# Side-chain substitutions in a minibinder against an aspartyl protease

The starting design was a 64-residue minibinder modelled against an aspartyl protease.

Target sequence: MKLKYSSAALTFLLILITQSFSYAQQAKEVARIPFENHNGTIILTVKLNDFPRPLRLLFDTGADGMAVGQPLADSIGLKVARTQKASVVGGSMDISVSTGNTVHMGSFDFKNQSIAIFKEMHKEGTDGIIGNTLARHYIVKVDYDGKEMILYNFGDLEEKGGTAIPFSIPSGLFIIPGTLSITMDQPHTGNFVFDTGAAYNLICFRPFVKQHKLLVSGFKADSHGSTTSMGMSTPTFAGKAAAFSFAGMQPIKDMSVTLMAGGGQSESWNPGFDGSIGVGLISNYNFTINMQKKEIYIIPNKKNKK

Starting binder: MIVKIENEDGSVSTFIFPPFLKKVTREELKKAPKEILESMRKAGPIFFDEEDIEDVEEAFKNLD

Predicted complex (target, then binder):
């Protein structure tokens, strides 16, 4: 007797295949990584390649990749694959790029990572940054209440009680809308980076500050600072705004903001966004970044519910 | 500081390094304007045009 495949056997096999695809639709947890919370900044402890000492990396959504300073790169023996120019306001700088790196996060290995090497890179209390390369490969959930980052494979992830914020990503950064009122009668809407690497509430870049006359429309500075690029120093001013809201969230009243007073005026150096929303605002929420849906899901955490 | 890196595939990666902000009193703010404005003028109009300088001058005048 010769066995023949029946229409029922082929139909049953097809059903089994489709059921396997249904399991692949759900997001599966692949890593759960504890982090240190330093006033909203997120520090991940990792190992890099075969280097025996742990590194403390800032989780930085204001960066489209990993970066370290040259002294650390030398001390841990990063192999440089190339040197190239990077563009900044007023010129360029040389950087090196290391490739083929493995980031060890507990039992989870994040392979084939590129690391930008800057001649000078100073982040207080950290060895470097890890940016949006994680979100390109995984759904990234940050739980400030539990102090852990959870990575999922792409797929369906049910989340309740919060808000899904659509973002655009024109240069590897998550851009969301915000509305700033220096005085209540002058609201200005802009496009801001969701920036876990910024230890402020909000910074506005000079084009936005200039366009809306923010420095001279009732703003009263209570502090000043600077940023430096190619030996040129750009003044900044911090003070209170009457209100700020992002992504349709409830406005924050009497909020500290930082306004840049110069630099970056030309189309040849246009950042493509108006400022950055920092951890002063972000750390009030647990959040989930989904690059496939192009959404950040946020929900108030215990800090915010006070 | 904003840094743009062109990748080998032609895409652009952006890195934001937030400004350092020194906390000062209002009295200290009032004493800084000459040095800041001189630095801005020395850097030249490619970095700071006349409106930038005027805005900073006005911001210092509005400290109270």
């Amino acid at each position: 007797m010769k066995l023949k495949y029946s229409s029922a056997a082929l139909t049953f096999l097809l059903i089994l295949i489709t059921q396997s695809f249904s399991y692949a639709q759900q997001a599966k947890e692949v890593a759960r990584i504890p982090f240190e919370n330093h006033n909203g900044t997120i520090i991940l402890t990792v190992k890099l390649n075969d280097f025996p000492r742990p590194l403390r990396l800032l989780f930085d959504t204001g960066a489209d990749g990993m970066a370290v300073g040259q002294p650390l790169a030398d001390s841990i023996g990063l192999k440089v694959a190339r040197t190239q120019k990077a563009s900044v306001v007023g010129g360029s700088m040389d950087i090196s790029v290391s490739t083929g790196n493995t980031v060890h996060m507990g039992s989870f290995d994040f392979k084939n990572q590129s690391i930008a090497i800057f001649k000078e890179m100073h982040k207080e209390g950290t060895d470097g940054i890890i940016g949006n390369t994680l979100a390109r490969h995984y759904i990234v959930k940050v739980d400030y209440d539990g102090k852990e980052m959870i990575l999922y494979n792409f797929g369906d992830l049910e989340e309740k009680g919060g808000t899904a914020i659509p973002f655009s990503i024109p240069s590897g950064l998550f851009i969301i809308p915000g509305t700033l009122s220096i005085t209540m009668d002058q609201p200005h809407t802009g496009n801001f980076v969701f920036d876990t690497g910024a230890a402020y509430n909000l910074i506005c870049f000079r084009p936005f500050v200039k366009q809306h006359k923010l420095l001279v429309s009732g703003f009263k500075a209570d502090s000043h600072g600077s940023t430096t690029s190619m030996g040129m120093s750009t003044p900044t001013f911090a003070g209170k705004a009457a209100a700020f809201s992002f992504a349709g969230m409830q406005p924050i009243k009497d909020m500290s903001v930082t306004l840049m007073a110069g630099g970056g005026q030309s189309e040849s150096w246009n950042p493509g966004f108006d400022g950055s929303i920092g951890v002063g605002l972000i750390s009030n929420y647990n959040f989930t970044i989904n690059m496939q849906k192009k959404e950040i899901y946020i929900i108030p955490n215990k800090k915010n519910k006070k | 500081m904003i840094v743009k890196i062109e990748n080998e595939d032609g895409s652009v990666s952006t890195f934001i390094f937030p400004p350092f902000l020194k906390k000062v009193t209002r009295e200290e703010l009032k004493k800084a304007p000459k040095e800041i404005l001189e630095s801005m003028r020395k850097a030249g109009p490619i970095f700071f045009d006349e409106e930038d300088i005027e805005d900073v001058e006005e911001a210092f005048k509005n400290l109270d």

The binder's three strands paired with target backbone, with Phe15 and Ile16 lying near the target's Asp60 and Asp195 loops. Its two helices covered the area around target Pro235 and Phe237, and an acidic stretch formed salt bridges with target Arg206, Lys210 and Lys213.

Every structure and binding effect described here was computed, not measured. Each mutant was compared with the baseline, the best design up to that point.

## The second helix and the strands

With F20K and A59L, predicted binding came out stronger than for the starting design. Ala59 had only grazed target Leu215, whereas leucine packed against target Leu215, Phe219 and Phe237. Lys20 kept the backbone pairing with target Ser226. Filling the hydrophobic patch was the likelier cause, though neither substitution was tested alone. This mutant became the baseline.

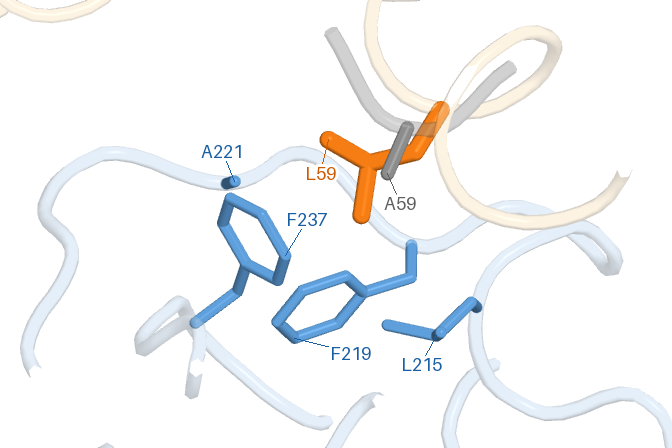
A59L beside target Leu215, Phe219, Ala221 and Phe237, with the old side chain gray, the new one orange and target residues blue. These views use one predicted model apiece and draw its polar contacts as dashes; the discussion ignores those that don't recur across predictions.

E6R and S13L were a probable severe impairment. Glu6 had made a backbone hydrogen bond to target Gln84, and Ser13 had hydrogen-bonded to target Asp64. The mutant could not be placed reliably on the target, leaving no contacts to explain the loss.

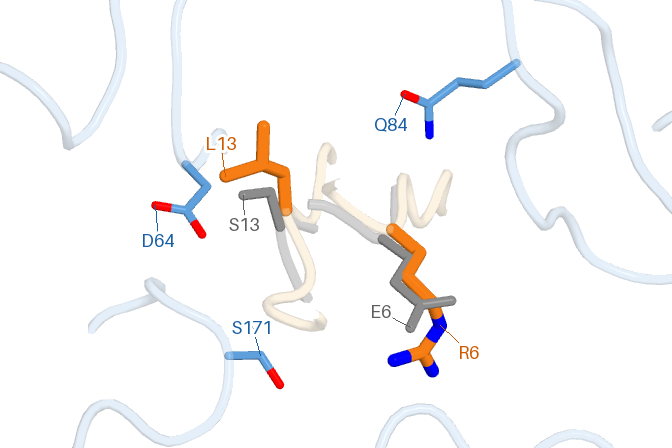
S13L and E6R with target Asp64, Gln84 and Ser171.

I2L, K22E and V24T left predicted binding about where it was. Leu2 kept most of isoleucine's packing but lost target Phe205, and Glu22 lost the backbone pairing with target His224. Thr24 added a hydrogen bond to that histidine's backbone, perhaps compensating. The baseline stayed.

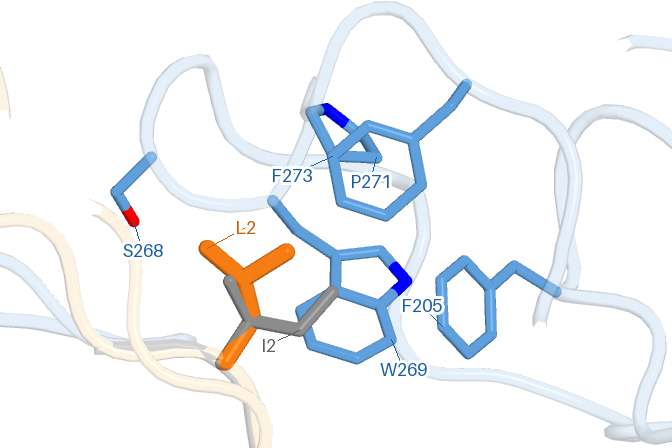
I2L with target Phe205, Trp269, Pro271 and Phe273.

## The loops and neighboring contacts

After V24T and I46P, predicted affinity was higher. Threonine, shaped like valine but bearing a hydroxyl, again hydrogen-bonded to the backbone of target His224. Position 46 barely reached the target with either residue, but proline may have stiffened the loop, where the binder's Phe47 gained packing on target Met230. Both were carried forward.

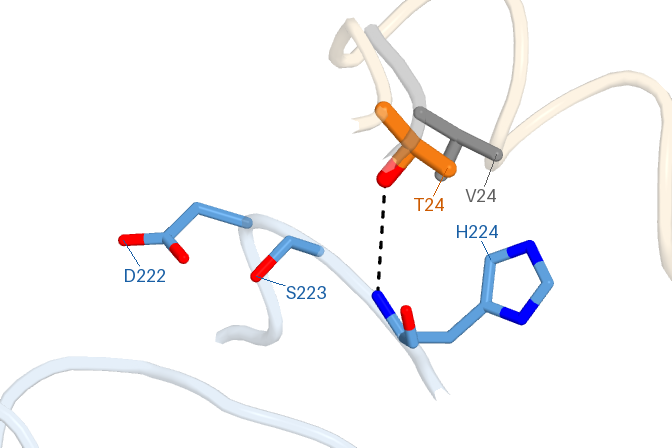
V24T beside target Asp222, Ser223 and His224.

With V3E and R26D, modelled binding came out far weaker than for the baseline. Glu3 sat against target Val88 and Phe118 as valine had, probably at the cost of stripping water from a charge. Asp26 lost arginine's hydrogen bond to the backbone of target Ala221. Either could have contributed.

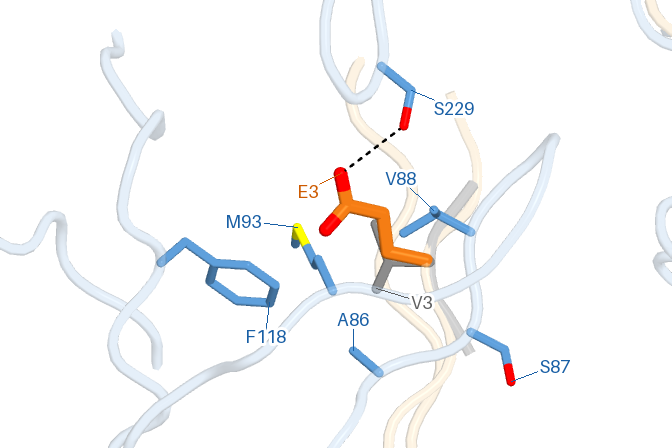
V3E among target Val88, Met93 and Phe118.

S13H, K20F and E51W were a probable major impairment, and no dependable bound structure emerged. They replaced the serine bonded to target Asp64, the lysine paired with target Ser226, and the glutamate bridging to target Lys213. The starting design had accommodated Phe20, so the other two substitutions seemed more suspect.

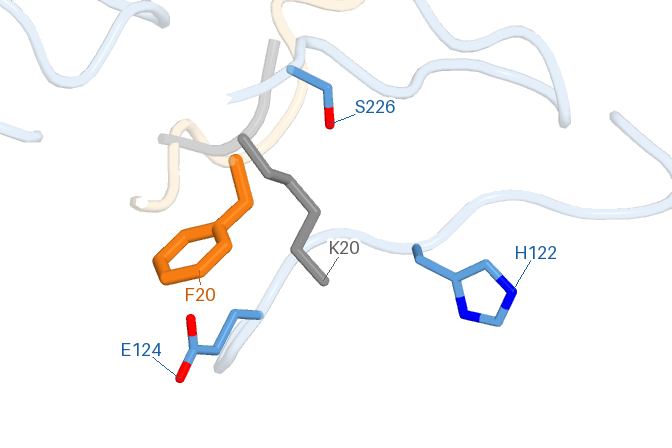
K20F near target His122, Glu124 and Ser226.

## The third strand and the helices

L21I, P33A and E38D shifted predicted binding favorably. Ile21 packed against target Thr258, which leucine had only brushed, and its branched side chain generally suits strands. Positions 33 and 38, in the first helix, had no lasting target contact before or after. Elsewhere, the binder's Phe47 and Asp52 gained hydrogen bonds to target Gln265. All three substitutions entered the baseline.

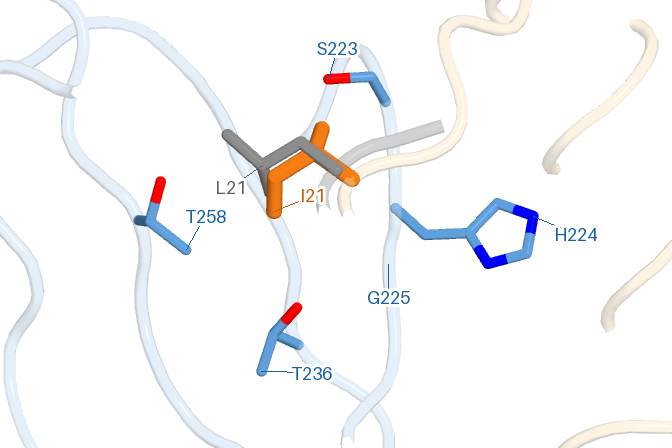
L21I near target His224, Thr236 and Thr258.

After K22Q, L29Y and N62E, predicted affinity was lower. Gln22 retained the pairing with target His224, and Tyr29 touched the same target residues as leucine: Ala221, His224 and Phe237. Glu62 lost the backbone hydrogen bond to target Lys220, and the binder's Leu59 lost target Phe219, suggesting that the second helix had loosened.

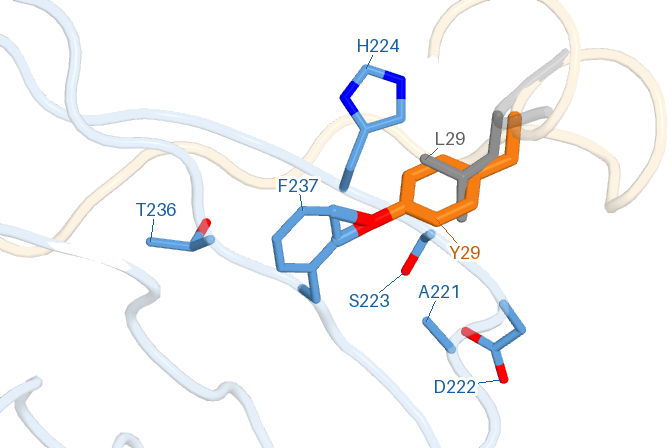
L29Y beside target Ala221, His224 and Phe237.

With S13R and F60M, computed binding came out about equal to the baseline, which was kept. Arg13 packed against target Asp64 without serine's hydrogen bond, so that bond appeared dispensable, at least with a positive residue beside the acid. Met60 preserved phenylalanine's hydrophobic contact with target Phe237.

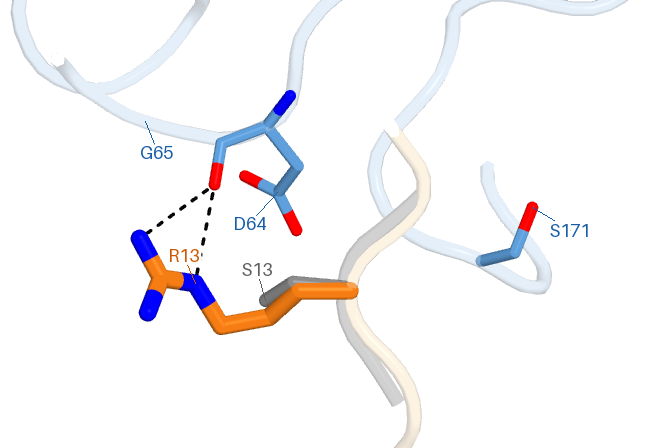
S13R near target Asp64, Gly65 and Ser171.

## The central strand and its surroundings

T14I, F17L and L59F were a probable impairment. Ile14 lost the backbone pairing with target Ser171. Leu17 gave up all of phenylalanine's packing on target Phe118, Met121 and Lys123, and Phe59 no longer touched target Phe219. The binder's Pro18 also left target Ala198 and Tyr200. Hydrophobicity alone apparently could not replace a matching shape.

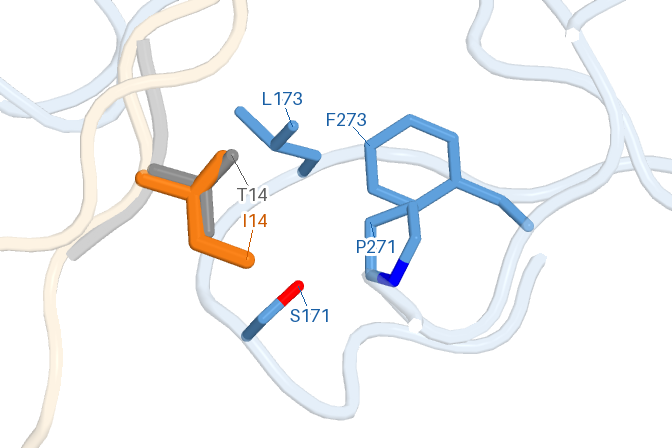
T14I with target Ser171, Leu173, Pro271 and Phe273.

I21L and T24V left predicted binding essentially unchanged, and the baseline stood. Both restored starting residues, and each packed as its predecessor had, Leu21 on target Thr258 and Val24 on target His224. This suggested that the earlier gains owed more to the accompanying substitutions, or to the combinations.

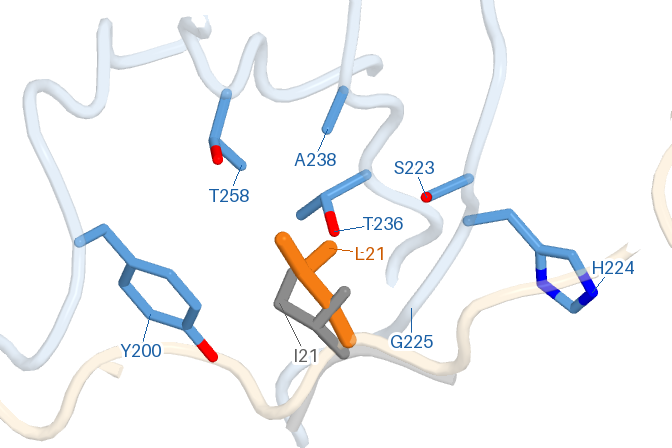
I21L near target His224, Thr236 and Thr258.

After L29H, I36L and D49L, predicted affinity was much lower. The binder shifted on the target. His29 hydrogen-bonded to target His224 but lost target Ala221 and Phe237. Leu36 moved from target His224, Pro235 and Phe237 to Ala261 and Gly263, while Leu49 could not keep the salt bridge to target Lys210. Losing hydrophobic and charged anchors together plausibly let the helices slide.

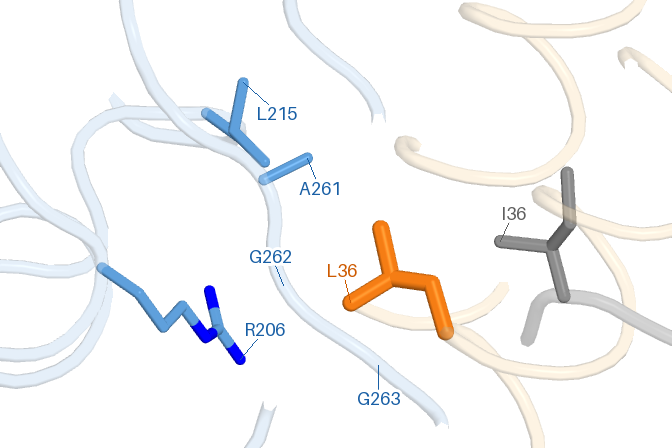
I36L near target Ala261, Gly262 and Gly263, with the old binder laid onto the new pose.

## The strands and the binder's C-terminus

With T14F and N62R, modelled binding came out level with the baseline, so neither was kept. Phe14 added packing on target Pro271, and Arg62 reached target Val216 while keeping the backbone bond to target Lys220. Like Ile14, Phe14 lost the pairing with target Ser171, hinting that positions 17 or 59 had mattered more in the T14I mutant.

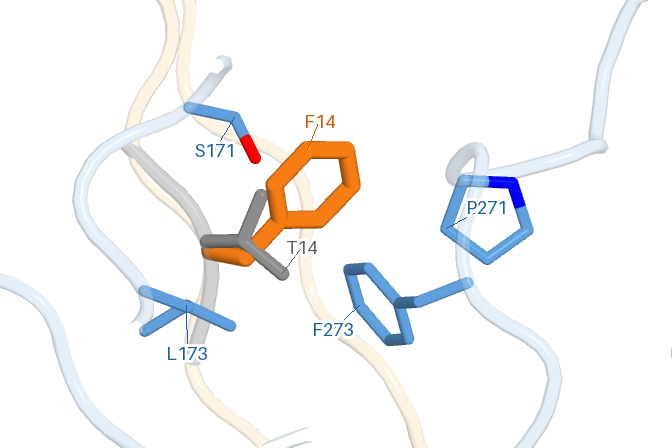
T14F with target Ser171, Leu173, Pro271 and Phe273.

K4D and N62D were a probable impairment. Asp4 kept the backbone pairing with target Ser87 but lost lysine's packing on target Trp269 and Pro271 and its hydrogen bonds to the backbone of target Asn270 and Pro271. Aspartate is short and cannot donate to carbonyls, which may explain this. Asp62 traded its backbone bond to target Lys220 for a salt bridge, with no net rescue.

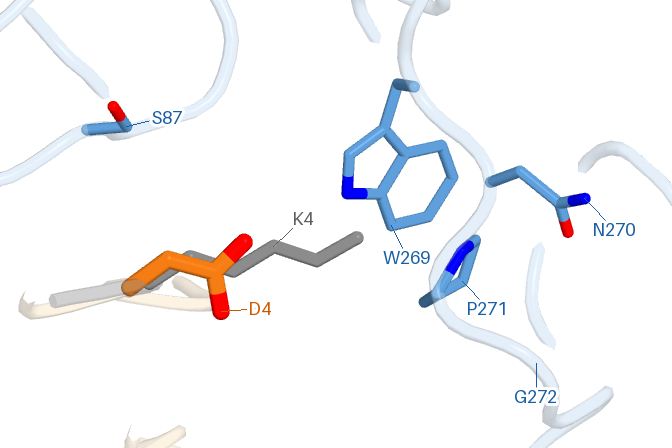
K4D near target Ser87, Trp269, Asn270 and Pro271.

## What the target favored

The best design carried F20K, L21I, V24T, P33A, E38D, I46P and A59L, and its predicted binding was far better than that of the start.

Final binder: MIVKIENEDGSVSTFIFPPKIKKTTREELKKAAKEILDSMRKAGPPFFDEEDIEDVEELFKNLD

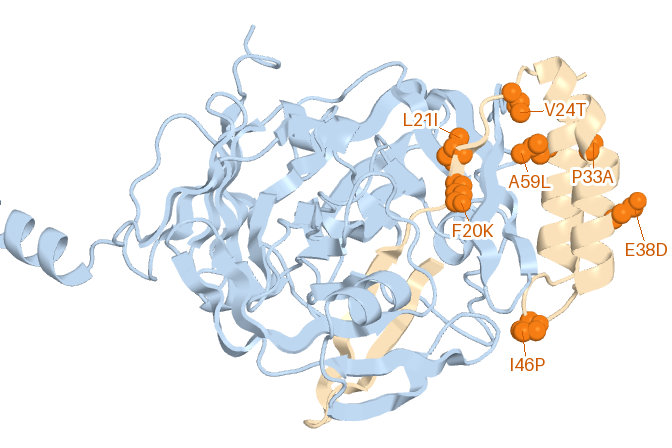
The final complex, with the target pale blue, the binder pale orange and side chains that differ from the start as orange spheres.

The predictions favored strands paired with target backbone and supported by well-fitted side chains on the binder: nonpolar Val3, a long hydrogen-bond donor at 4, and aromatic Phe17. Ile2, Phe15 and Ile16 supplied further packing. In the helices, they favored Leu29, Ile36 and Leu59 around target Phe237, with acidic residues at 49, 51, 52 and 55 facing the target's basic patch. Binder positions 21, 24 and 60 tolerated similar side chains.

The changes to avoid, each inferred from mutants with several substitutions, were acids at binder positions 3, 4, 26 or 62, leucine or histidine at 13, a smaller residue at 17, and hydrophobic replacements for the salt-bridging acids.